# Nanobody mutations against PTS cellobiose transporter subunit IIA

Our target is the bacterial PTS cellobiose transporter subunit IIA: MSKVERLSEVAMKIITCAGLAKSNYLLALEDAKKGNMEEAHKKLQEGSDVFSEAHHIHASALSDEMKQLEPQVTLLLVHAEDQLMNAETIKILVQELMEIHQPQ

Our starting nanobody, numbered sequentially along the chain, is: QVQLQESGGGLVQPGGSLRLSCAASGFTDRIVWMYWVRQAPGEGREWVSVIRVKDGATYYADSVKGRFTIARDNVKNTLYLLMDSLKSDDTAVYYCAADVRIGDSYDTEKHWGQGTQVTVSS

Predicted structure:
Amino acid sequence: MSKVERLSEVAMKIITCAGLAKSNYLLALEDAKKGNMEEAHKKLQEGSDVFSEAHHIHASALSDEMKQLEPQVTLLLVHAEDQLMNAETIKILVQELMEIHQPQ
Amino acid sequence: QVQLQESGGGLVQPGGSLRLSCAASGFTDRIVWMYWVRQAPGEGREWVSVIRVKDGATYYADSVKGRFTIARDNVKNTLYLLMDSLKSDDTAVYYCAADVRIGDSYDTEKHWGQGTQVTVSS
Repeated sequence: MSKVERLSEVAMKIITCAGLAKSNYLLALEDAKKGNMEEAHKKLQEGSDVFSEAHHIHASALSDEMKQLEPQVTLLLVHAEDQLMNAETIKILVQELMEIHQPQ
Repeated sequence: QVQLQESGGGLVQPGGSLRLSCAASGFTDRIVWMYWVRQAPGEGREWVSVIRVKDGATYYADSVKGRFTIARDNVKNTLYLLMDSLKSDDTAVYYCAADVRIGDSYDTEKHWGQGTQVTVSS
């Protein structure tokens, strides 16, 4: 398998997982706004679990780059990097917003 | 050992549709990702679409987005690619692939099918 094919596979999986994590985080917020806090926490956890897979895939790719002594960069992989950061940021904001909507 | 067998390829006119199938057998409960990949004559392989088995999350290459749909039947362990609005540029051998988990880690091994020919011509 060529380098470009392998890096494209890595990027696609990261983008897929990051997108799913973001979707779960946003759906968790919707549940919290309706007062459904148990469902909100379940969705937040589901998002975190899939984000962990994306993070693992990313960490493995970084480890491989360090072994190969040459850059492992494509535009699709750069896009995957921005999706990871975006998902992590969304999680933090959703957690804060869920606290605002939590019944007292 | 996971085995993958594609079917459903054929000759179709531009604008037409086809449905590809990939039957998975063997230790299918350890499959975590499934893919469609295509290779046109004289070109490298192109990732077409991927599906995450656990929850059905999908991704599509820009060249097929909006025209192709990936789906999986978890009961039959069969992967599908529904191809609509086919163009001559879609002519290729289409391969099914799967990532199969090794042990209890995130490490995987990739398994490939034999390929099925799709030809789009007037």

Every structure and outcome here comes from prediction, and nothing has been measured.

## T58Y

We begin in the binder's CDR2, where Thr58, which only grazes the target's Thr16, becomes tyrosine. The mutation is predicted to improve binding, and this mutant becomes the running best.

Tyr58 hardly reaches Thr16 either, so its own contacts don't explain the gain. Elsewhere, the binder's Tyr35 and Val50 settle against the target's Lys13 and Met12, respectively, while the binder's Arg45 loses its packing against the target's Glu5.

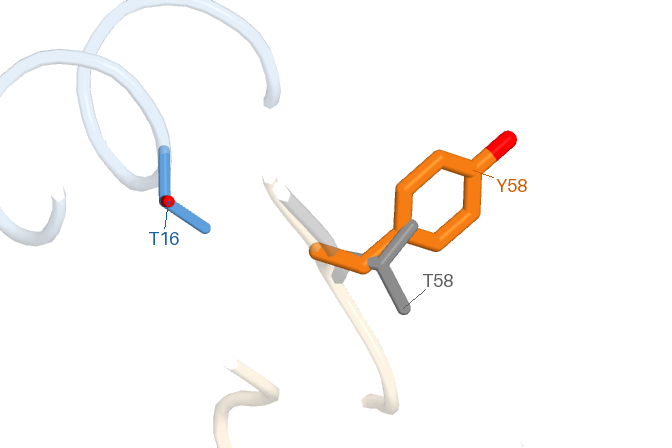
T58Y beside the target's Thr16, with the old side chain gray, the new one orange and target residues blue. Throughout, dashed lines are the polar contacts of just the one model drawn; some don't hold up in repeat predictions, and the text doesn't count them.

## Y35R

In CDR1, Tyr35 lies against the target's Glu9 and Lys13 and hydrogen-bonds to both. What happens with arginine here? Predicted affinity falls sharply, so we keep tyrosine.

The mutant has no reliable modelled position on the target. Arginine might suit Glu9, but it probably brings positive charge too near Lys13, and it gives up the ring.

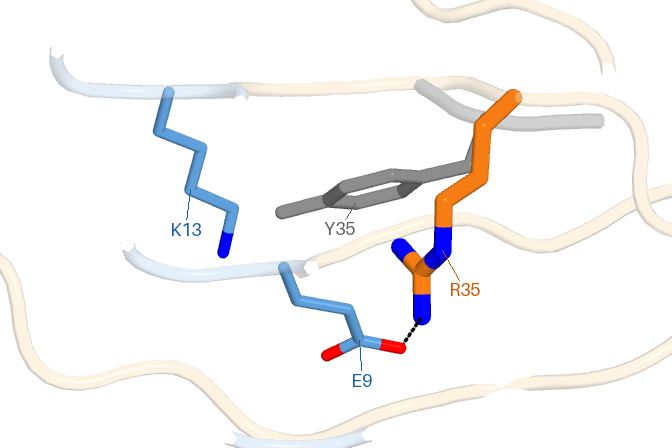
Y35R with the target's Glu9 and Lys13.

## D99Q

Asp99, in CDR3, faces the same target pair, forming a salt bridge with Lys13 while sitting near the like-charged Glu9. Changing it to glutamine is predicted to be severely damaging, and aspartate stays.

No dependable complex emerges. The salt bridge seems to be worth more than any relief from repulsion.

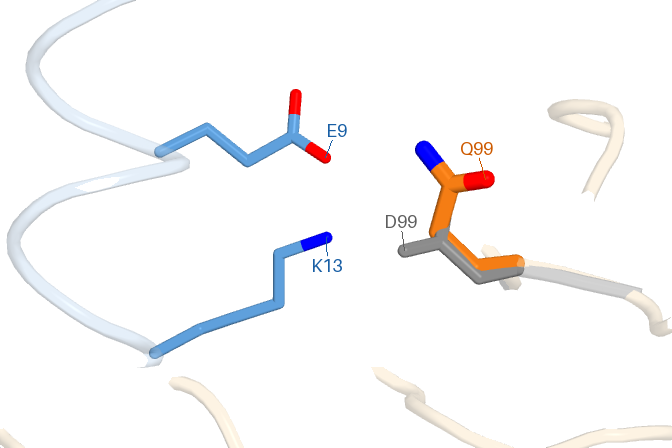
D99Q, overlaid on the earlier design's pose, with the target's Glu9 and Lys13.

## V50Y

Now take the binder's Val50, a CDR2 residue resting on the target's Met12, and make it tyrosine. This mutant is far inferior by the score, and we set it aside.

Its placement is uncertain, but a plausible reading is that a large ring cannot fit where valine does.

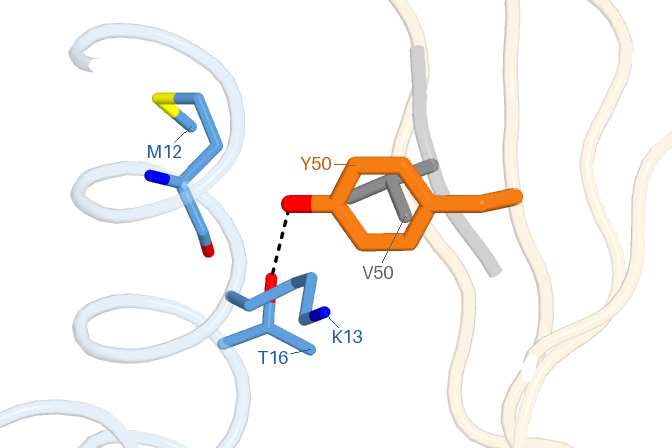
The binder's V50Y with the target's Met12, Lys13 and Thr16.

## R52V

Also in CDR2, Arg52 leans on the target's Val50 and forms a salt bridge with its Glu53. Substituting valine is expected to reduce affinity, so arginine remains.

Val52 only brushes the target's Thr16, and the binder's Trp33 loses its hydrogen bond to Glu53. That leaves the glutamate without two polar partners, which probably accounts for the decline.

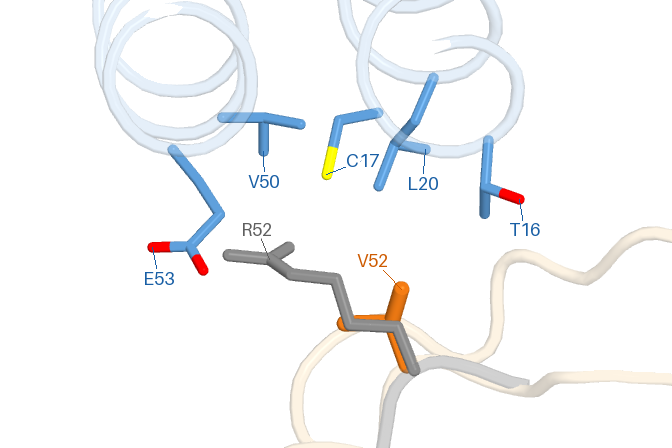
R52V with the target's Thr16, Cys17, Leu20, Val50 and Glu53.

## W33P

Let's look at Trp33 itself and swap it for proline. In the running best, this CDR1 residue covers the target's Lys13, Thr16, Cys17 and Glu53, hydrogen-bonding to the last. The mutation is predicted to impair binding badly, and we retain tryptophan.

There is no trustworthy pose to inspect. Proline cannot cover so broad a surface, and it may distort the backbone too.

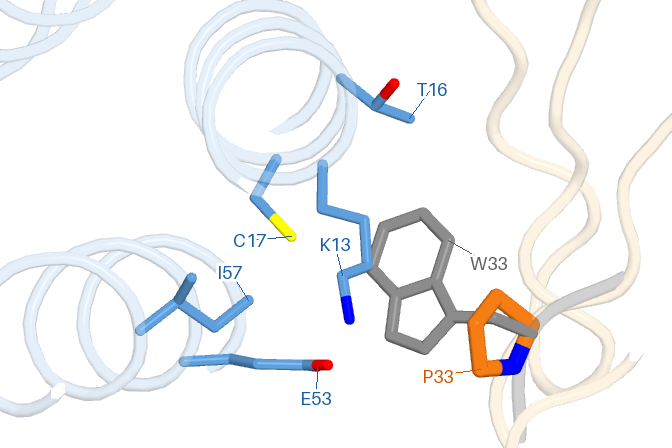
W33P, placed on the earlier design's pose, with the target's Lys13, Thr16, Cys17, Glu53 and Ile57.

## D55Y

Back in CDR2, Asp55 sits against the target's Leu20, and we replace it with tyrosine. Predicted affinity rises, and D55Y joins T58Y in the running best.

Tyr55 keeps the Leu20 contact and also reaches the target's Val50. Both are hydrophobic, so an aromatic ring likely suits them better than a short, charged side chain.

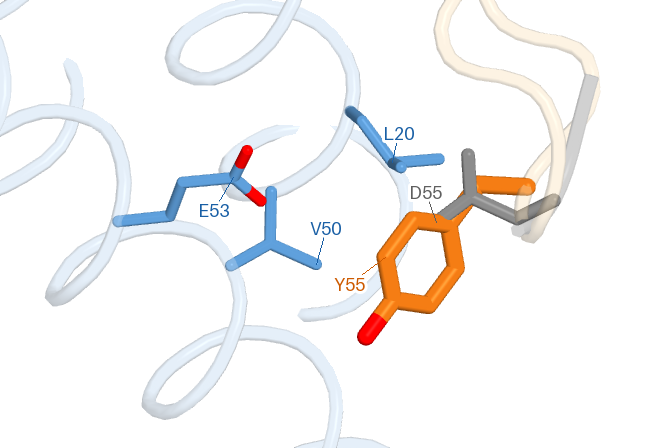
D55Y with the target's Leu20, Val50 and Glu53.

## Y55H

Suppose that tyrosine, spanning the target's Leu20 and Val50, becomes histidine. The result is inferior by the score, so Tyr55 stays.

His55 touches Leu20 alone. The binder's Trp33 gains contact with the target's Glu53, and the binder's Asp107 hydrogen-bonds to the target's His56, but these apparently don't compensate for a smaller, more polar ring.

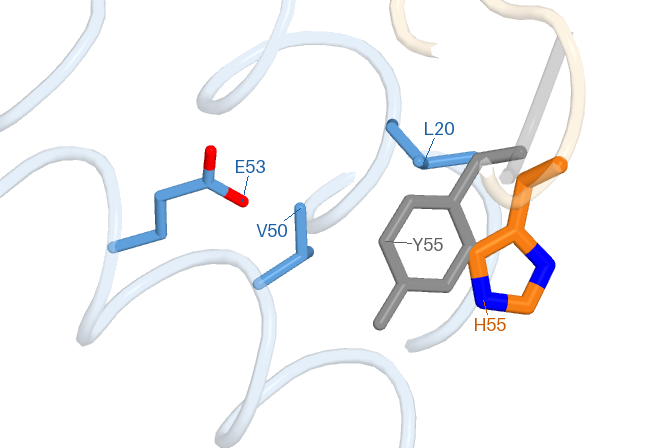
Y55H with the target's Leu20, Val50 and Glu53.

## Y58A

We return to the binder's Tyr58, which skims the target's Thr16, and trim it to alanine. This is predicted to be tolerated, with essentially no change, and the running best keeps tyrosine.

Alanine makes the same marginal contact. The ring therefore looks dispensable, and the earlier gain may have come from removing threonine.

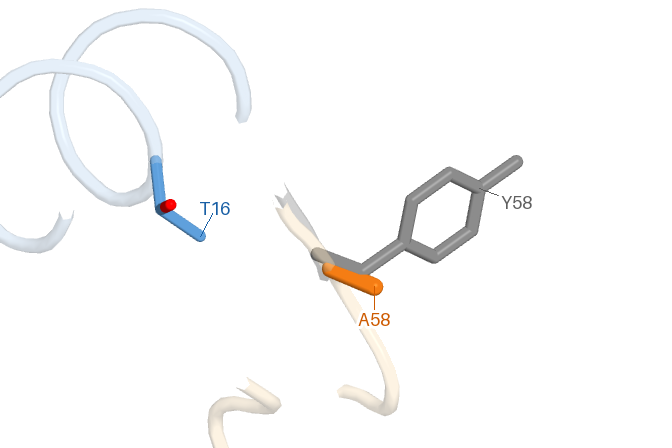
Y58A beside the target's Thr16.

## K110D

In CDR3, Lys110 forms a salt bridge with the target's Glu9, close to the positive charge of the target's Lys13. Reversing the charge with aspartate is predicted to impair binding, and we stay with lysine.

Asp110 finds no lasting contact. The binder's Tyr35 also loses its packing against Glu9 and Lys13 and its hydrogen bond to Lys13, although framework Arg45 gains packing against the target's Glu5. Losing the bridge may loosen the neighboring network.

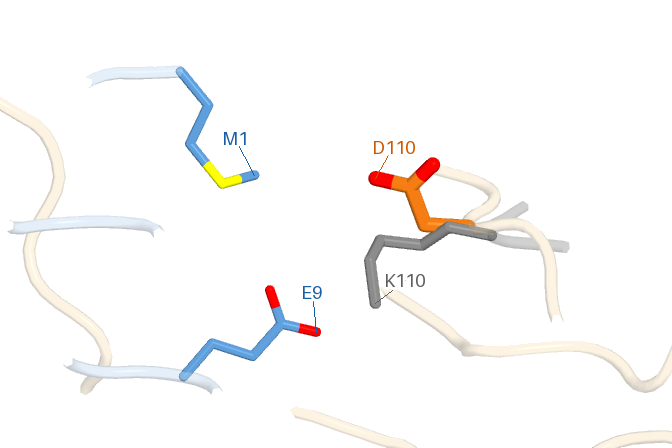
K110D with the target's Met1 and Glu9.

## K110A

What if the same lysine, paired with the target's Glu9, becomes a small, neutral alanine? Predicted affinity falls steeply, leaving the running best unchanged.

The binder can no longer be placed with confidence. Alanine adds no repelling charge, so simply losing lysine's interactions appears costly.

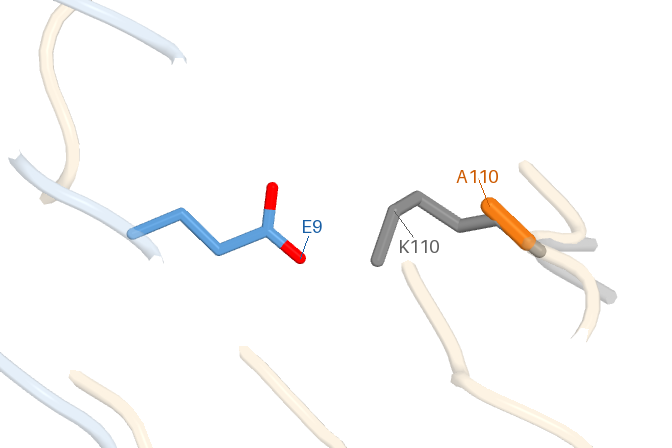
K110A beside the target's Glu9.

## D99T

Next, threonine replaces the binder's Asp99, which bridges to the target's Lys13 near Glu9. The mutation is expected to reduce affinity greatly and is not carried forward.

As with glutamine, no convincing complex forms in the prediction. Both replacements are polar but neutral, which suggests that the negative charge matters.

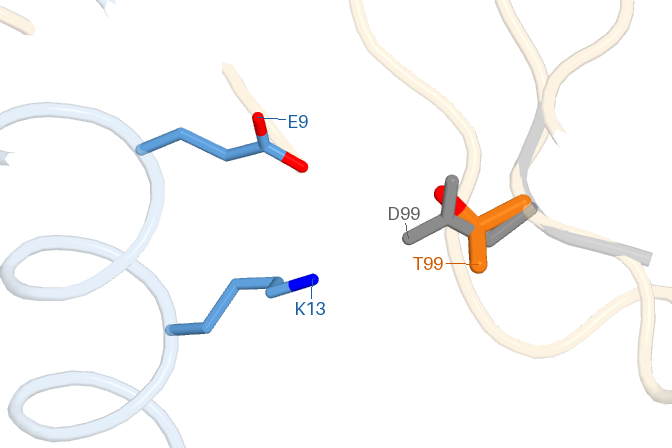
D99T, superimposed on the earlier design's pose, with the target's Glu9 and Lys13.

## Y58K

Here the binder's Tyr58, with its glancing contact to the target's Thr16, becomes lysine. The mutant is level with the running best by the score, and we continue with tyrosine.

Lys58 scarcely meets Thr16. Aromatic, small and charged side chains fare alike here, presumably because none really engages the target.

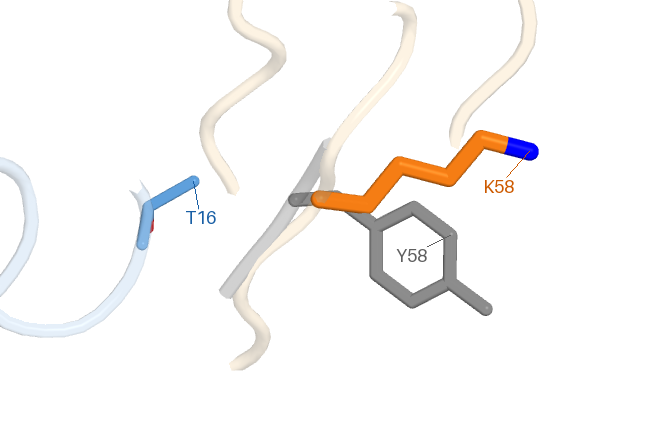
Y58K beside the target's Thr16.

## K110Y

Now tyrosine takes the place of the binder's Lys110, the salt-bridge partner of the target's Glu9. This is predicted to be highly damaging, so lysine remains.

The modelled pose is unreliable. Bulk and a hydroxyl group are apparently no substitute for a positive charge.

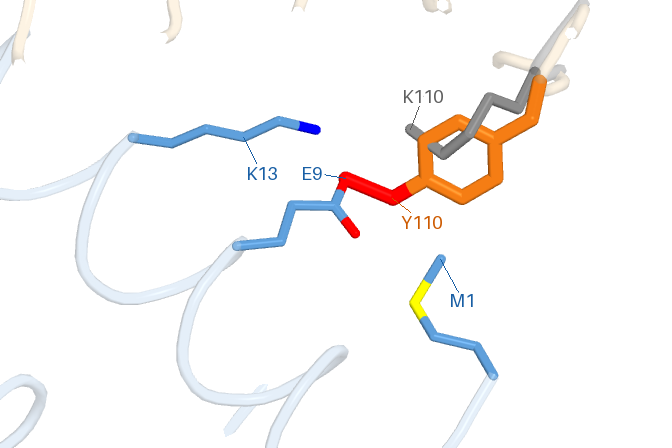
K110Y with the target's Met1, Glu9 and Lys13.

## Y59T

Tyr59, in CDR2, lies across the target's Met12 and Ile15, and we shorten it to threonine. The mutation is predicted to be advantageous, and the running best now carries it alongside D55Y and T58Y.

Thr59 gives up Ile15, keeps Met12 and adds a hydrogen bond to the target's Thr16. A well-placed polar bond seems to outweigh the lost hydrophobic contact.

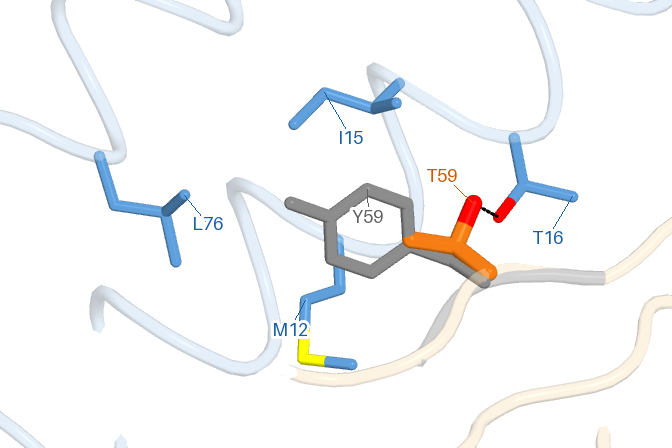
Y59T with the target's Met12, Ile15, Thr16 and Leu76.

## K110V

On this background, the binder's Lys110, still paired with the target's Glu9, becomes valine. By the score, the mutant is far inferior, and we drop it.

Val110 holds no steady contact, and the binder's Tyr35 loses its packing against Glu9. The missing salt bridge is the likely common cause at this position, though the contacts don't explain why aspartate costs less than the neutral residues.

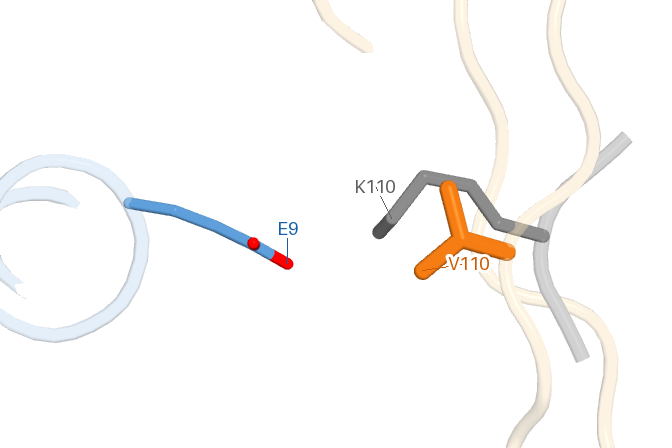
K110V beside the target's Glu9.

## W33D

The binder's Trp33 now rests on the target's Lys13, Thr16 and Cys17, and we exchange it for aspartate. Predicted affinity falls a long way, so tryptophan stays.

No credible pose results. Aspartate could in principle pair with Lys13, but as with proline, losing the broad ring probably dominates.

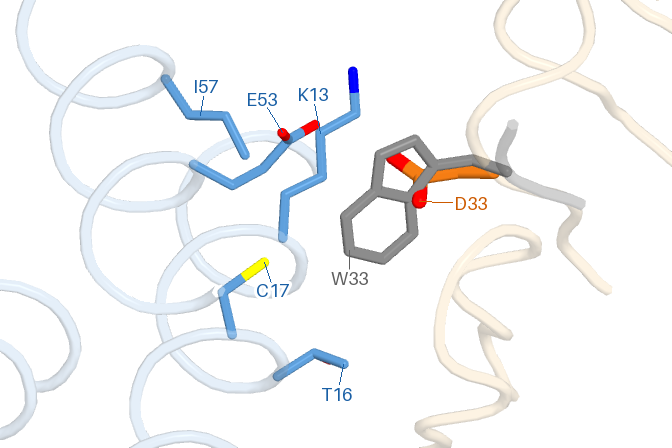
W33D with the target's Lys13, Thr16, Cys17, Glu53 and Ile57.

## D55Y, T58Y and Y59T together

The best design in the series carries these three mutations: QVQLQESGGGLVQPGGSLRLSCAASGFTDRIVWMYWVRQAPGEGREWVSVIRVKYGAYTYADSVKGRFTIARDNVKNTLYLLMDSLKSDDTAVYYCAADVRIGDSYDTEKHWGQGTQVTVSS

It is far superior to the start by the score, although its predicted interface is only moderately confident.

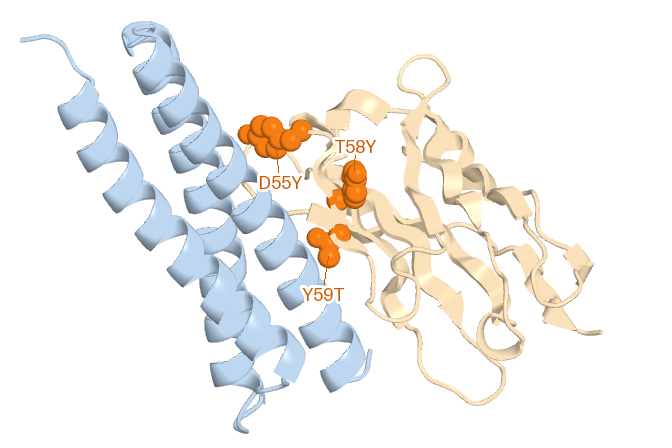
The whole final complex, with the target pale blue, the binder pale orange and the side chains from D55Y, T58Y and Y59T as orange spheres.

So what does this largely helical site want? At the target's Glu9 and Lys13, the predictions favor complementary charges from the binder's Lys110 and Asp99, with Tyr35 hydrogen-bonding to both target residues. They also favor a broad tryptophan at binder position 33 and an arginine at 52 to pair with the target's Glu53.

Elsewhere in CDR2, they favor a compact valine at 50 against the target's Met12, a tyrosine at 55 across its Leu20 and Val50, and a threonine at 59 bonding to its Thr16. Binder position 58 accepts tyrosine, alanine or lysine about equally. Framework Arg45 and Trp47 contact the target's N-terminal stretch, and CDR3's Tyr106 meets the target's His56, but no mutant tests those positions.

The predictions argue against removing the binder's charges at 52, 99 or 110, even where a like charge lies nearby. They also disfavor crowding position 50, putting a smaller polar residue at 55, and giving up the rings at 33 and 35.